# Tuning a minibinder against the ISO-S3 31 kDa protein

The target is the ISO-S3 31 kDa protein from Bacteroidota, possibly just one domain of it.

Target sequence: MKHTNLIKDYQVKAPNRLWVADITYLGNRENPAYLSLITDAYSKKIVGYDVSDSLASTSSLKALKSALKKEKIEELIHHSDRGLQYCSDDYQKVLNQYNIRCSMTQESDPYENAIAERINGILKQEYDIDKFNVNLQCRKKLVADVIKIYNEKRPHFSNHFLTPKQMHTQQELVPKLYKRKSDTVGKTVPLD

Starting binder, 64 residues: DDDERMKKLKKELKKKLKKLAKALKNGSDEDVIDEALEEFLKAIFRLEVFKVFRRIEKEEEDDD

This is the structural model for those sequences.
Amino acid sequence: MKHTNLIKDYQVKAPNRLWVADITYLGNRENPAYLSLITDAYSKKIVGYDVSDSLASTSSLKALKSALKKEKIEELIHHSDRGLQYCSDDYQKVLNQYNIRCSMTQESDPYENAIAERINGILKQEYDIDKFNVNLQCRKKLVADVIKIYNEKRPHFSNHFLTPKQMHTQQELVPKLYKRKSDTVGKTVPLD
Amino acid sequence: DDDERMKKLKKELKKKLKKLAKALKNGSDEDVIDEALEEFLKAIFRLEVFKVFRRIEKEEEDDD
């Protein structure tokens, strides 16, 4: 099954229109661990994840299903590399069941999964979640709490300094956030 | 050790906050302010995630 890159010139303007999927290694030889991620490209929110001690396709599928359980989707593109997990019949069956368009990287595209790279950089280079030598059960607890911190507390410049959760729930917020509140500070001077 | 790492992370956070505050006070260029803010955010969340690790580590000790 061969899928092209659908997002090369795509401009995402709302949550749940483009999800990027990635698998990254969190473990070591003693305590192997893989993190499967589904990230919303608009908000940068991690909408689904799973932690496993193997690269079995069931982990990536669990991450996808967890996102689909929580999110409302209508016109969604799913973007990934050409990994065996994403090309599997079970994974593709779920995408088809939800009418999700499948997009995959091409070898020559320099921008093919920059969002996944940014998220991995935050989790691993800023938060060091792969540097703690813990067993799988502890790794699962660590990842759950860290993703909550990431989604709820970490602002992004690309989100006008909103957190992923804030941006994910702000469907009208598209590059401008200039809604003046009628607040007590901004005394509306009738000074015409 | 974990206590020493906590102290180092808190010290780094204070250093990054001072750098950001100085850049703002001096009216530095936007890219200088953005860099200082990014480094401050990194320090905040590195400390917060280390606190999560400490809590999980303590929970595992108490379960034994």

All structures and binding changes here are computer predictions for each variant, not measurements.

## Around target F132 and E126

The first trial changes the binder's F to Q at position 50, and the variant is predicted to be a severely compromised binder. F50, on the binder's second helix, rests against F132 in a target loop, whereas glutamine only grazes it. A flexible, polar side chain is probably a poor replacement for a flat, hydrophobic ring here. The starting sequence remains the working design.

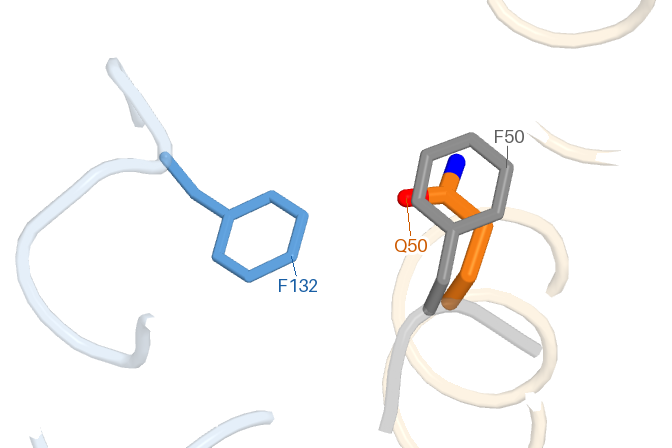
F to Q at position 50 beside target F132, with the old side chain gray, the new one orange and target residues blue. The close-ups each come from a single predicted structure, whose polar contacts are dashed; only those that persist from model to model count as bonds in the text.

If K to Y at position 42 is introduced, the predicted verdict is impairment. Both side chains lie against target E126, and tyrosine adds a hydrogen bond to the backbone of target Q125. Losing a positive charge beside a glutamate may cost more than that bond returns. K42 stays.

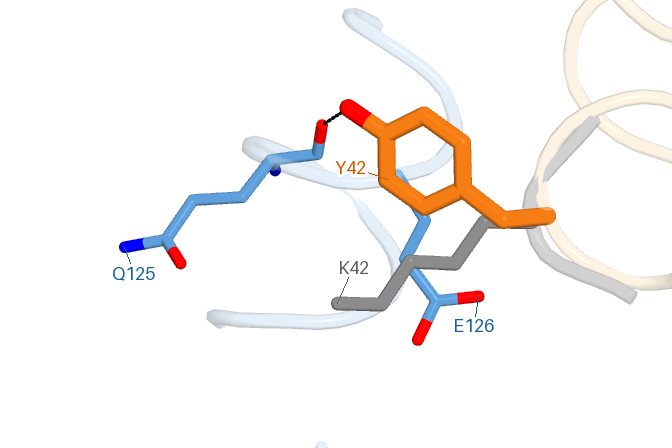
K to Y at position 42, with target Q125 and E126.

With F to Y at position 53, the modelled complex is likely tighter than with the working design. The ring touches target F132 and V134 both before and after. Tyrosine preserves the aromatic surface and adds a hydroxyl, but no new contact explains the gain. Y53 joins the working design.

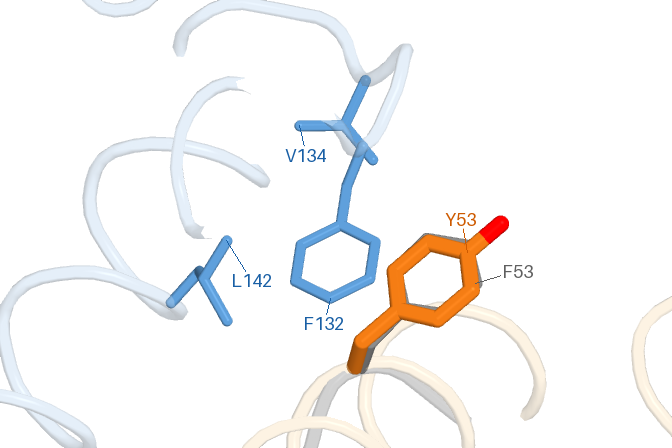
F to Y at position 53, with target F132, V134 and L142.

## Along the binder's second helix

The next variant combines K to E at position 7, D to E at 31, K to V at 42 and F to G at 45, and is predicted to be a compromised binder. Binder F45 lies among target Y127, I149, K153, R154 and P155; glycine, with no side chain, merely brushes Y127 and I149. V42 still meets target E126 but has no charge, E31 reaches target Y178, and position 7 stays clear of the target. Lost bulk or lost charge could be responsible, and all four substitutions are dropped.

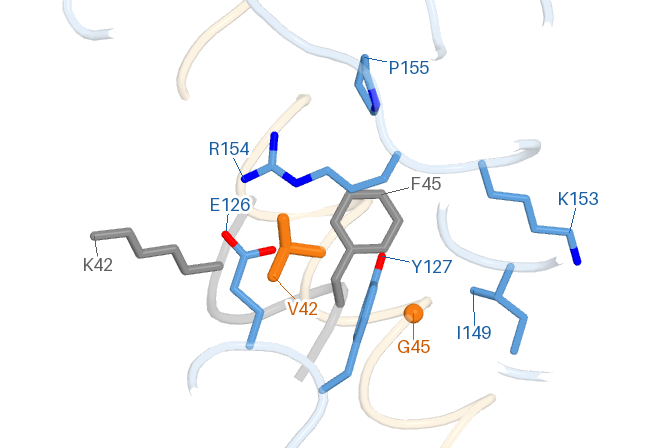
F to G at position 45 and K to V at 42, with target E126, Y127, I149, K153, R154 and P155.

If F to Q at position 50 is introduced again, now alongside Y53, the predicted verdict is severe impairment. Contact with target F132 again dwindles, and although binder V49 now touches that ring, it apparently cannot compensate. The same result in two backgrounds strengthens the case for keeping F50.

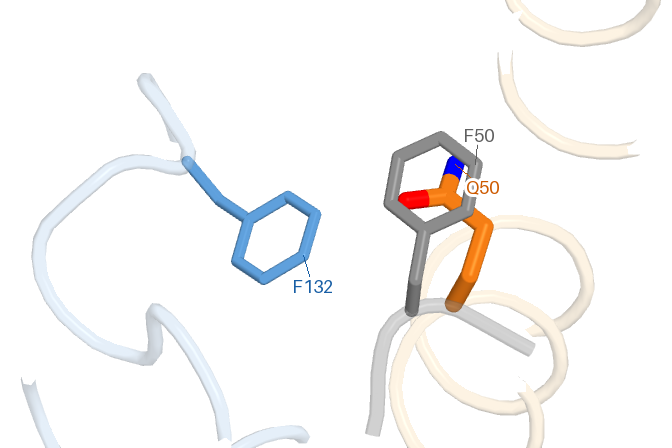
F to Q at position 50, with target F132.

With R to Y at position 5, L to Q at 24, F to H at 45 and Y to F at 53, the modelled complex is likely much looser. The variant cannot be placed reliably on the target, so only the old contacts can be read. Binder R5, on the first helix, forms a salt bridge (a pairing of opposite charges) with target D128, which tyrosine cannot reproduce. The set also makes the F45 contact more polar and reverses the favorable change at 53, while L24 has no stable contact to lose. None is kept.

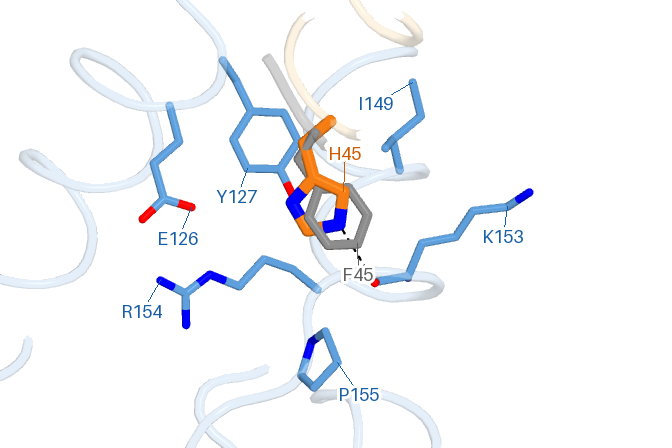
F to H at position 45, with target E126, Y127, I149, K153, R154 and P155.

A variant with L to H at position 24, L to T at 37, R to K at 46 and Y to K at 53 is predicted to be a severely compromised binder. Again, no trustworthy bound arrangement emerges. In the working design, L37 meets target F157 and F161, R46 pairs with target D128, and Y53 covers target F132 and V134. Making positions 37 and 53 polar plausibly weakens both hydrophobic patches, though this trial cannot assign blame. The working design stands.

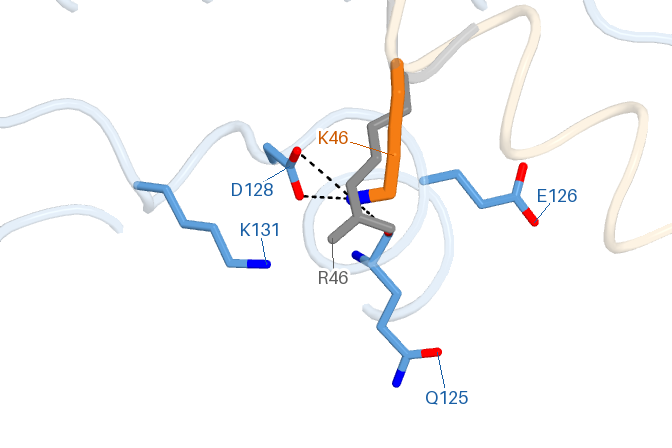
R to K at position 46, with target Q125, E126, D128 and K131.

## The edges of the interface

If L to E at position 24 is introduced alone, the predicted verdict is essentially no change. This first-helix leucine has no lasting contact with the target, and glutamate only skims target T184 and V185. Such a peripheral position seems able to accept a very different side chain. L24 is retained.

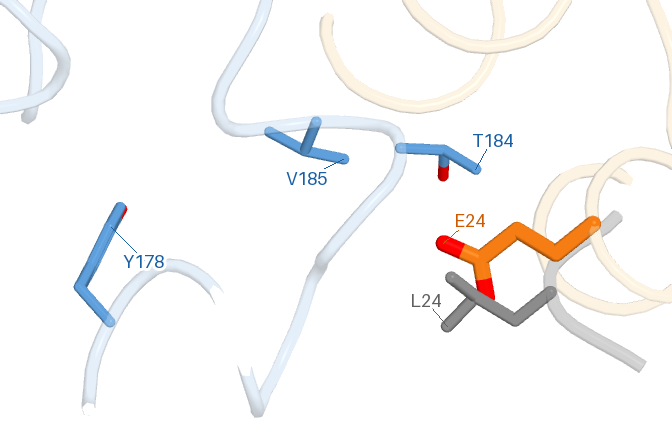
L to E at position 24, with target Y178, T184 and V185.

With I to F at position 56, the modelled complex is likely much looser. Binder I56 fits against C138, K141 and L142 on a target helix. Phenylalanine keeps K141 and L142 but exchanges C138 for the charged D145. Both side chains are hydrophobic, so shape is the probable issue: the larger, rigid ring may not fit where the branched chain does. I56 stays.

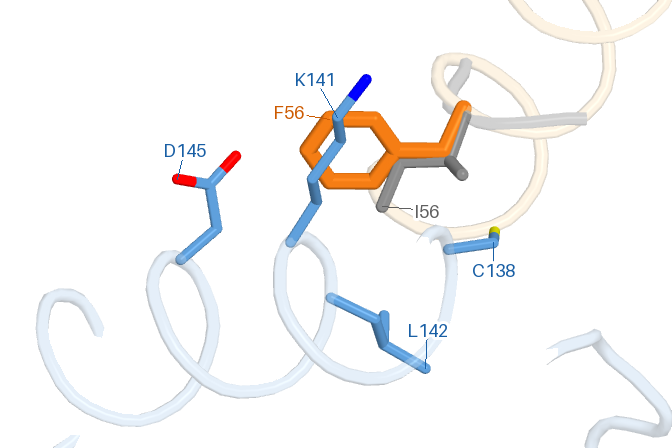
I to F at position 56, with target C138, K141, L142 and D145.

The variant with D to F at position 34 is predicted to be an improved binder. The aspartate lies against target F157, whereas the new ring meets target Y178, and binder E38 gains a salt bridge to target R180. An aromatic side chain probably suits these aromatic surroundings better than a small, charged one. F34 enters the working design.

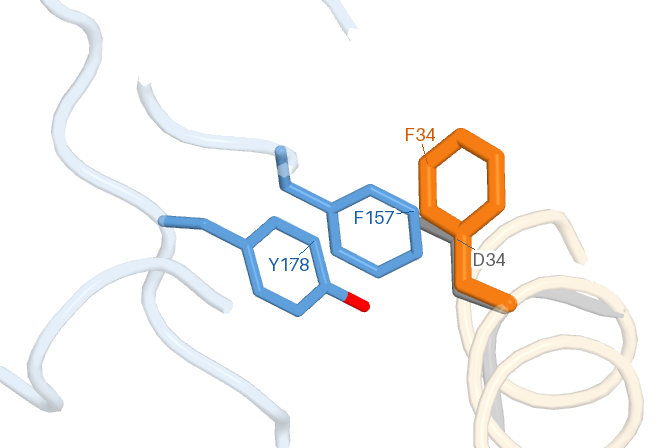
D to F at position 34, with target F157 and Y178 and the old binder laid onto the new pose.

## Around target Y127 and D128

If L to M at position 41, F to W at 45, V to M at 49 and F to I at 50 are introduced together, the predicted verdict is severe impairment. The binder shifts on the target. M41 keeps target P155 but loses F161, and neither M49 nor I50 holds target F132 as its predecessor does. W45 gains a hydrogen bond to target Y127 but leaves I149 and K153, and the bridge from binder R5 to target D128 breaks. Staying hydrophobic is apparently not enough when shapes change, and the set is discarded.

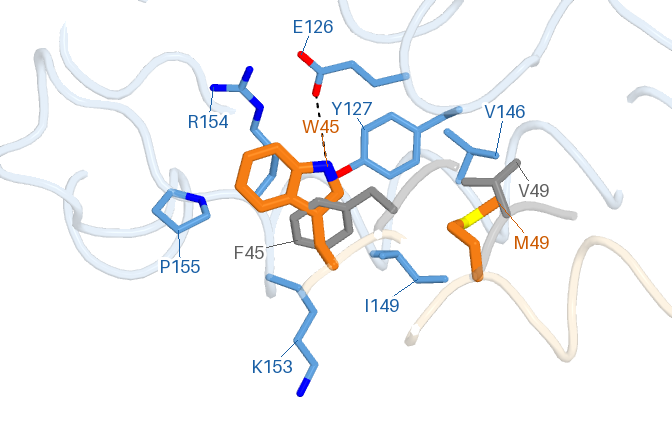
F to W at position 45 and V to M at 49, with target E126, Y127, V146, I149, K153, R154 and P155.

With R to K at position 46 alone, the modelled complex is likely no different in strength. Lysine gives up arginine's contacts with target E126 but keeps the salt bridge to target D128 and the hydrogen bond to the Q125 backbone. Either long, positive side chain appears adequate. The working design keeps R46.

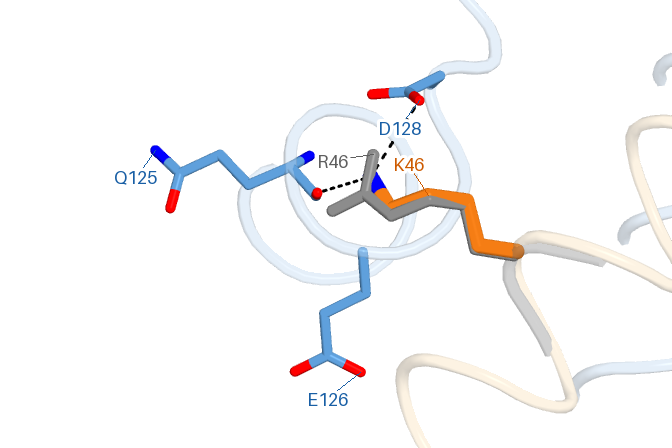
R to K at position 46, with target Q125, E126 and D128.

A variant with D to E at position 3, E to M at 38, F to G at 45 and R to K at 46 is predicted to be an improved binder. Binder E38 forms salt bridges with target R118 and R180 but sits near the like-charged E126. Methionine instead nestles against target R154, P155, F157 and F161. Binder F34 now touches F161 too, and K42 forms a salt bridge with E126. K46 holds target D128, E3 stays off the interface, and G45 loses nearly all of phenylalanine's contacts.

The new hydrophobic packing at 38 is a plausible source of the gain, but no trial isolates it. The result does show that F45, for all its contacts, is dispensable in this combination. All four substitutions are carried forward.

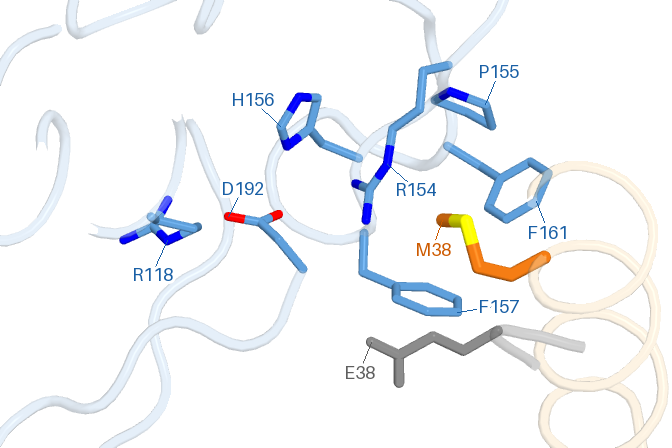
E to M at position 38, with target R118, R154, P155, H156, F157, F161 and D192.

If V to W at position 49 is introduced, the predicted verdict is severe impairment. Binder V49 sits between target Y127, F132 and V146, while the tryptophan variant has no dependable placement. The bulky ring system probably overfills this space, although that cannot be confirmed without a credible structure. V49 stays.

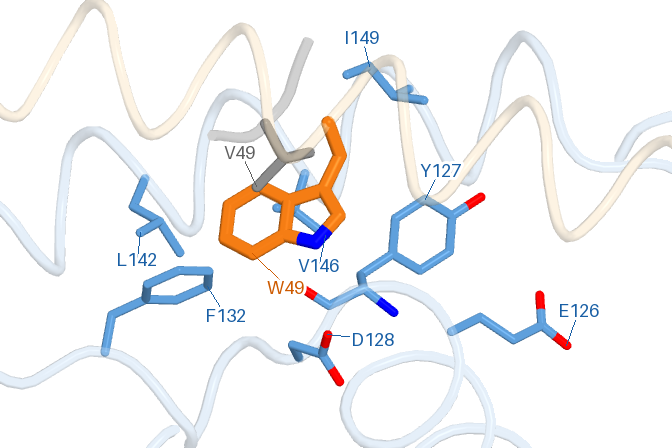
V to W at position 49, with target E126, Y127, D128, F132, L142, V146 and I149.

With L to A at position 37, K to S at 46, Y to F at 53 and E to R at 60, the modelled complex is likely much looser. Alanine loses leucine's contact with target F161. Serine hydrogen-bonds to the backbone of target E126 but gives up the D128 salt bridge. F53 and R60 keep their predecessors' partners, though F53 undoes an earlier gain. Several losses may add up, and the set is dropped.

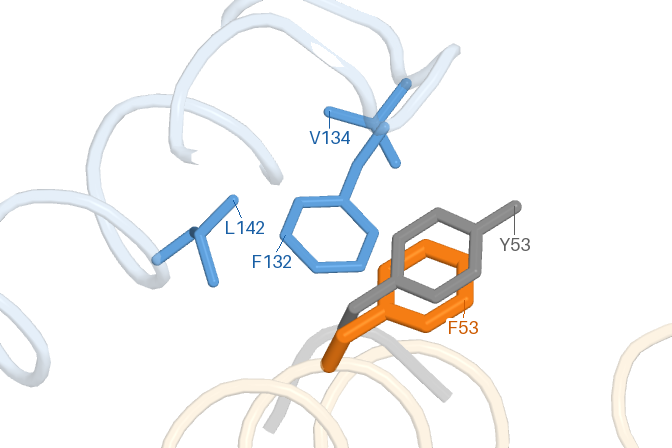
Y to F at position 53, with target F132, V134 and L142.

The variant with K to E at position 46 is predicted to be a severely compromised binder. A negative charge now faces target D128 in place of the salt bridge, and binder R5 loses its bridge to D128 too. Since arginine and lysine are interchangeable here in the predictions, charge is the likely explanation. K46 stays.

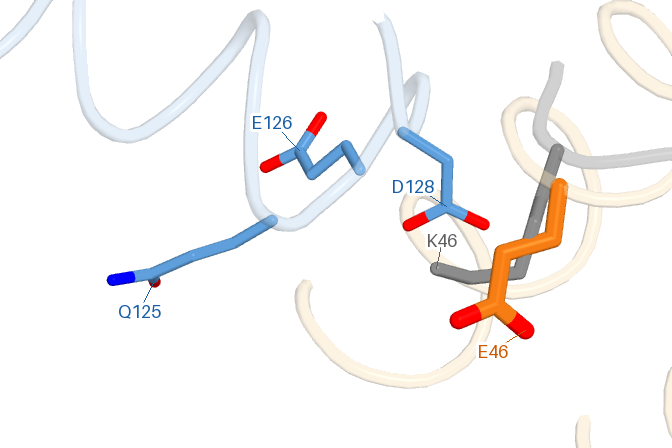
K to E at position 46, with target Q125, E126 and D128.

## Target V146 and the F157–F161 patch

If F to M at position 34, L to A at 47, V to S at 49 and D to G at 62 are introduced, the predicted verdict is impairment. Serine hydrogen-bonds to the backbone of target Y127 but loses valine's contact with V146. M34 meets target F157 instead of F161, and binder M38 and L41 also let go of F161. Positions 47 and 62 remain off the interface. Reduced hydrophobic packing may be the cost, and none of these is adopted.

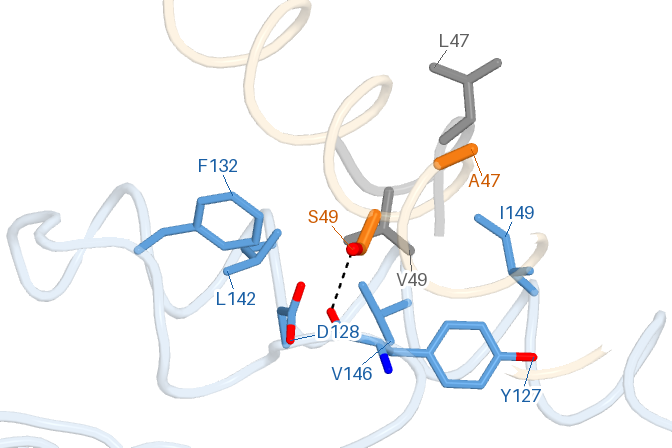
V to S at position 49 and L to A at 47, with target Y127, D128, F132, L142, V146 and I149.

With L to A at position 37, M to Q at 38, E to Q at 48 and V to S at 49, the modelled complex is likely looser. A37 trades target F161 for F157. Q38 hydrogen-bonds to target R154 but loses P155 and F161, while Q48 keeps target I149 but forfeits the K153 salt bridge. S49 again exchanges target V146 for a backbone hydrogen bond. The new hydrogen bonds apparently fail to repay these combined losses, so the working design is unchanged.

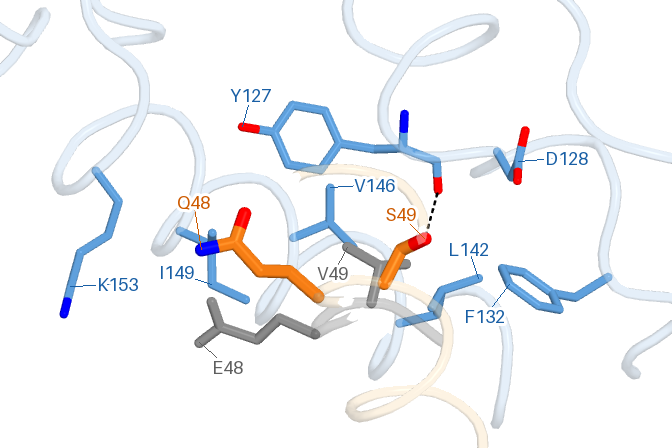
V to S at position 49 and E to Q at 48, with target Y127, D128, F132, L142, V146, I149 and K153.

## The whole interface

The best design overall carries D to E at position 3, D to F at 34, E to M at 38, F to G at 45, R to K at 46 and F to Y at 53. It is predicted to bind far better than the starting design, with a confidently modelled interface.

Final binder: DDEERMKKLKKELKKKLKKLAKALKNGSDEDVIFEALMEFLKAIGKLEVFKVYRRIEKEEEDDD

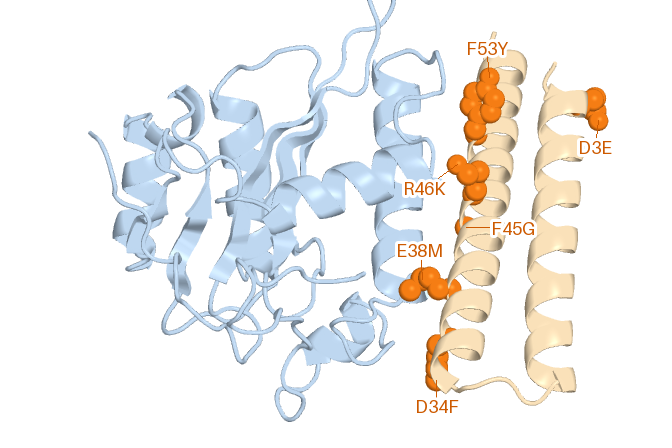
The final complex, with the target pale blue, the binder pale orange and side chains that differ from the start as orange spheres.

The predictions favor a binder whose second helix presents well-fitted hydrophobic side chains to this target. The clearest preferences are phenylalanine at binder position 50 and tyrosine at 53 against target F132, compact valine at 49 between target Y127, F132 and V146, and isoleucine at 56 against target C138, K141 and L142. Around target F157 and F161, they favor an aromatic residue at 34. M38, L37 and L41 complete that patch, though their support comes only from combined substitutions.

Positive charge is favored beside the target's acidic residues: lysine or arginine at binder position 46 facing D128, which binder R5 also reaches, and lysine at 42 beside E126. Position 24 tolerates glutamate, and 45 can do without its ring in the final combination. The predictions argue against a negative charge at 46, bulky rings at 42, 49 or 56, glutamine at 50, and giving up hydrophobic packing merely to gain a hydrogen bond.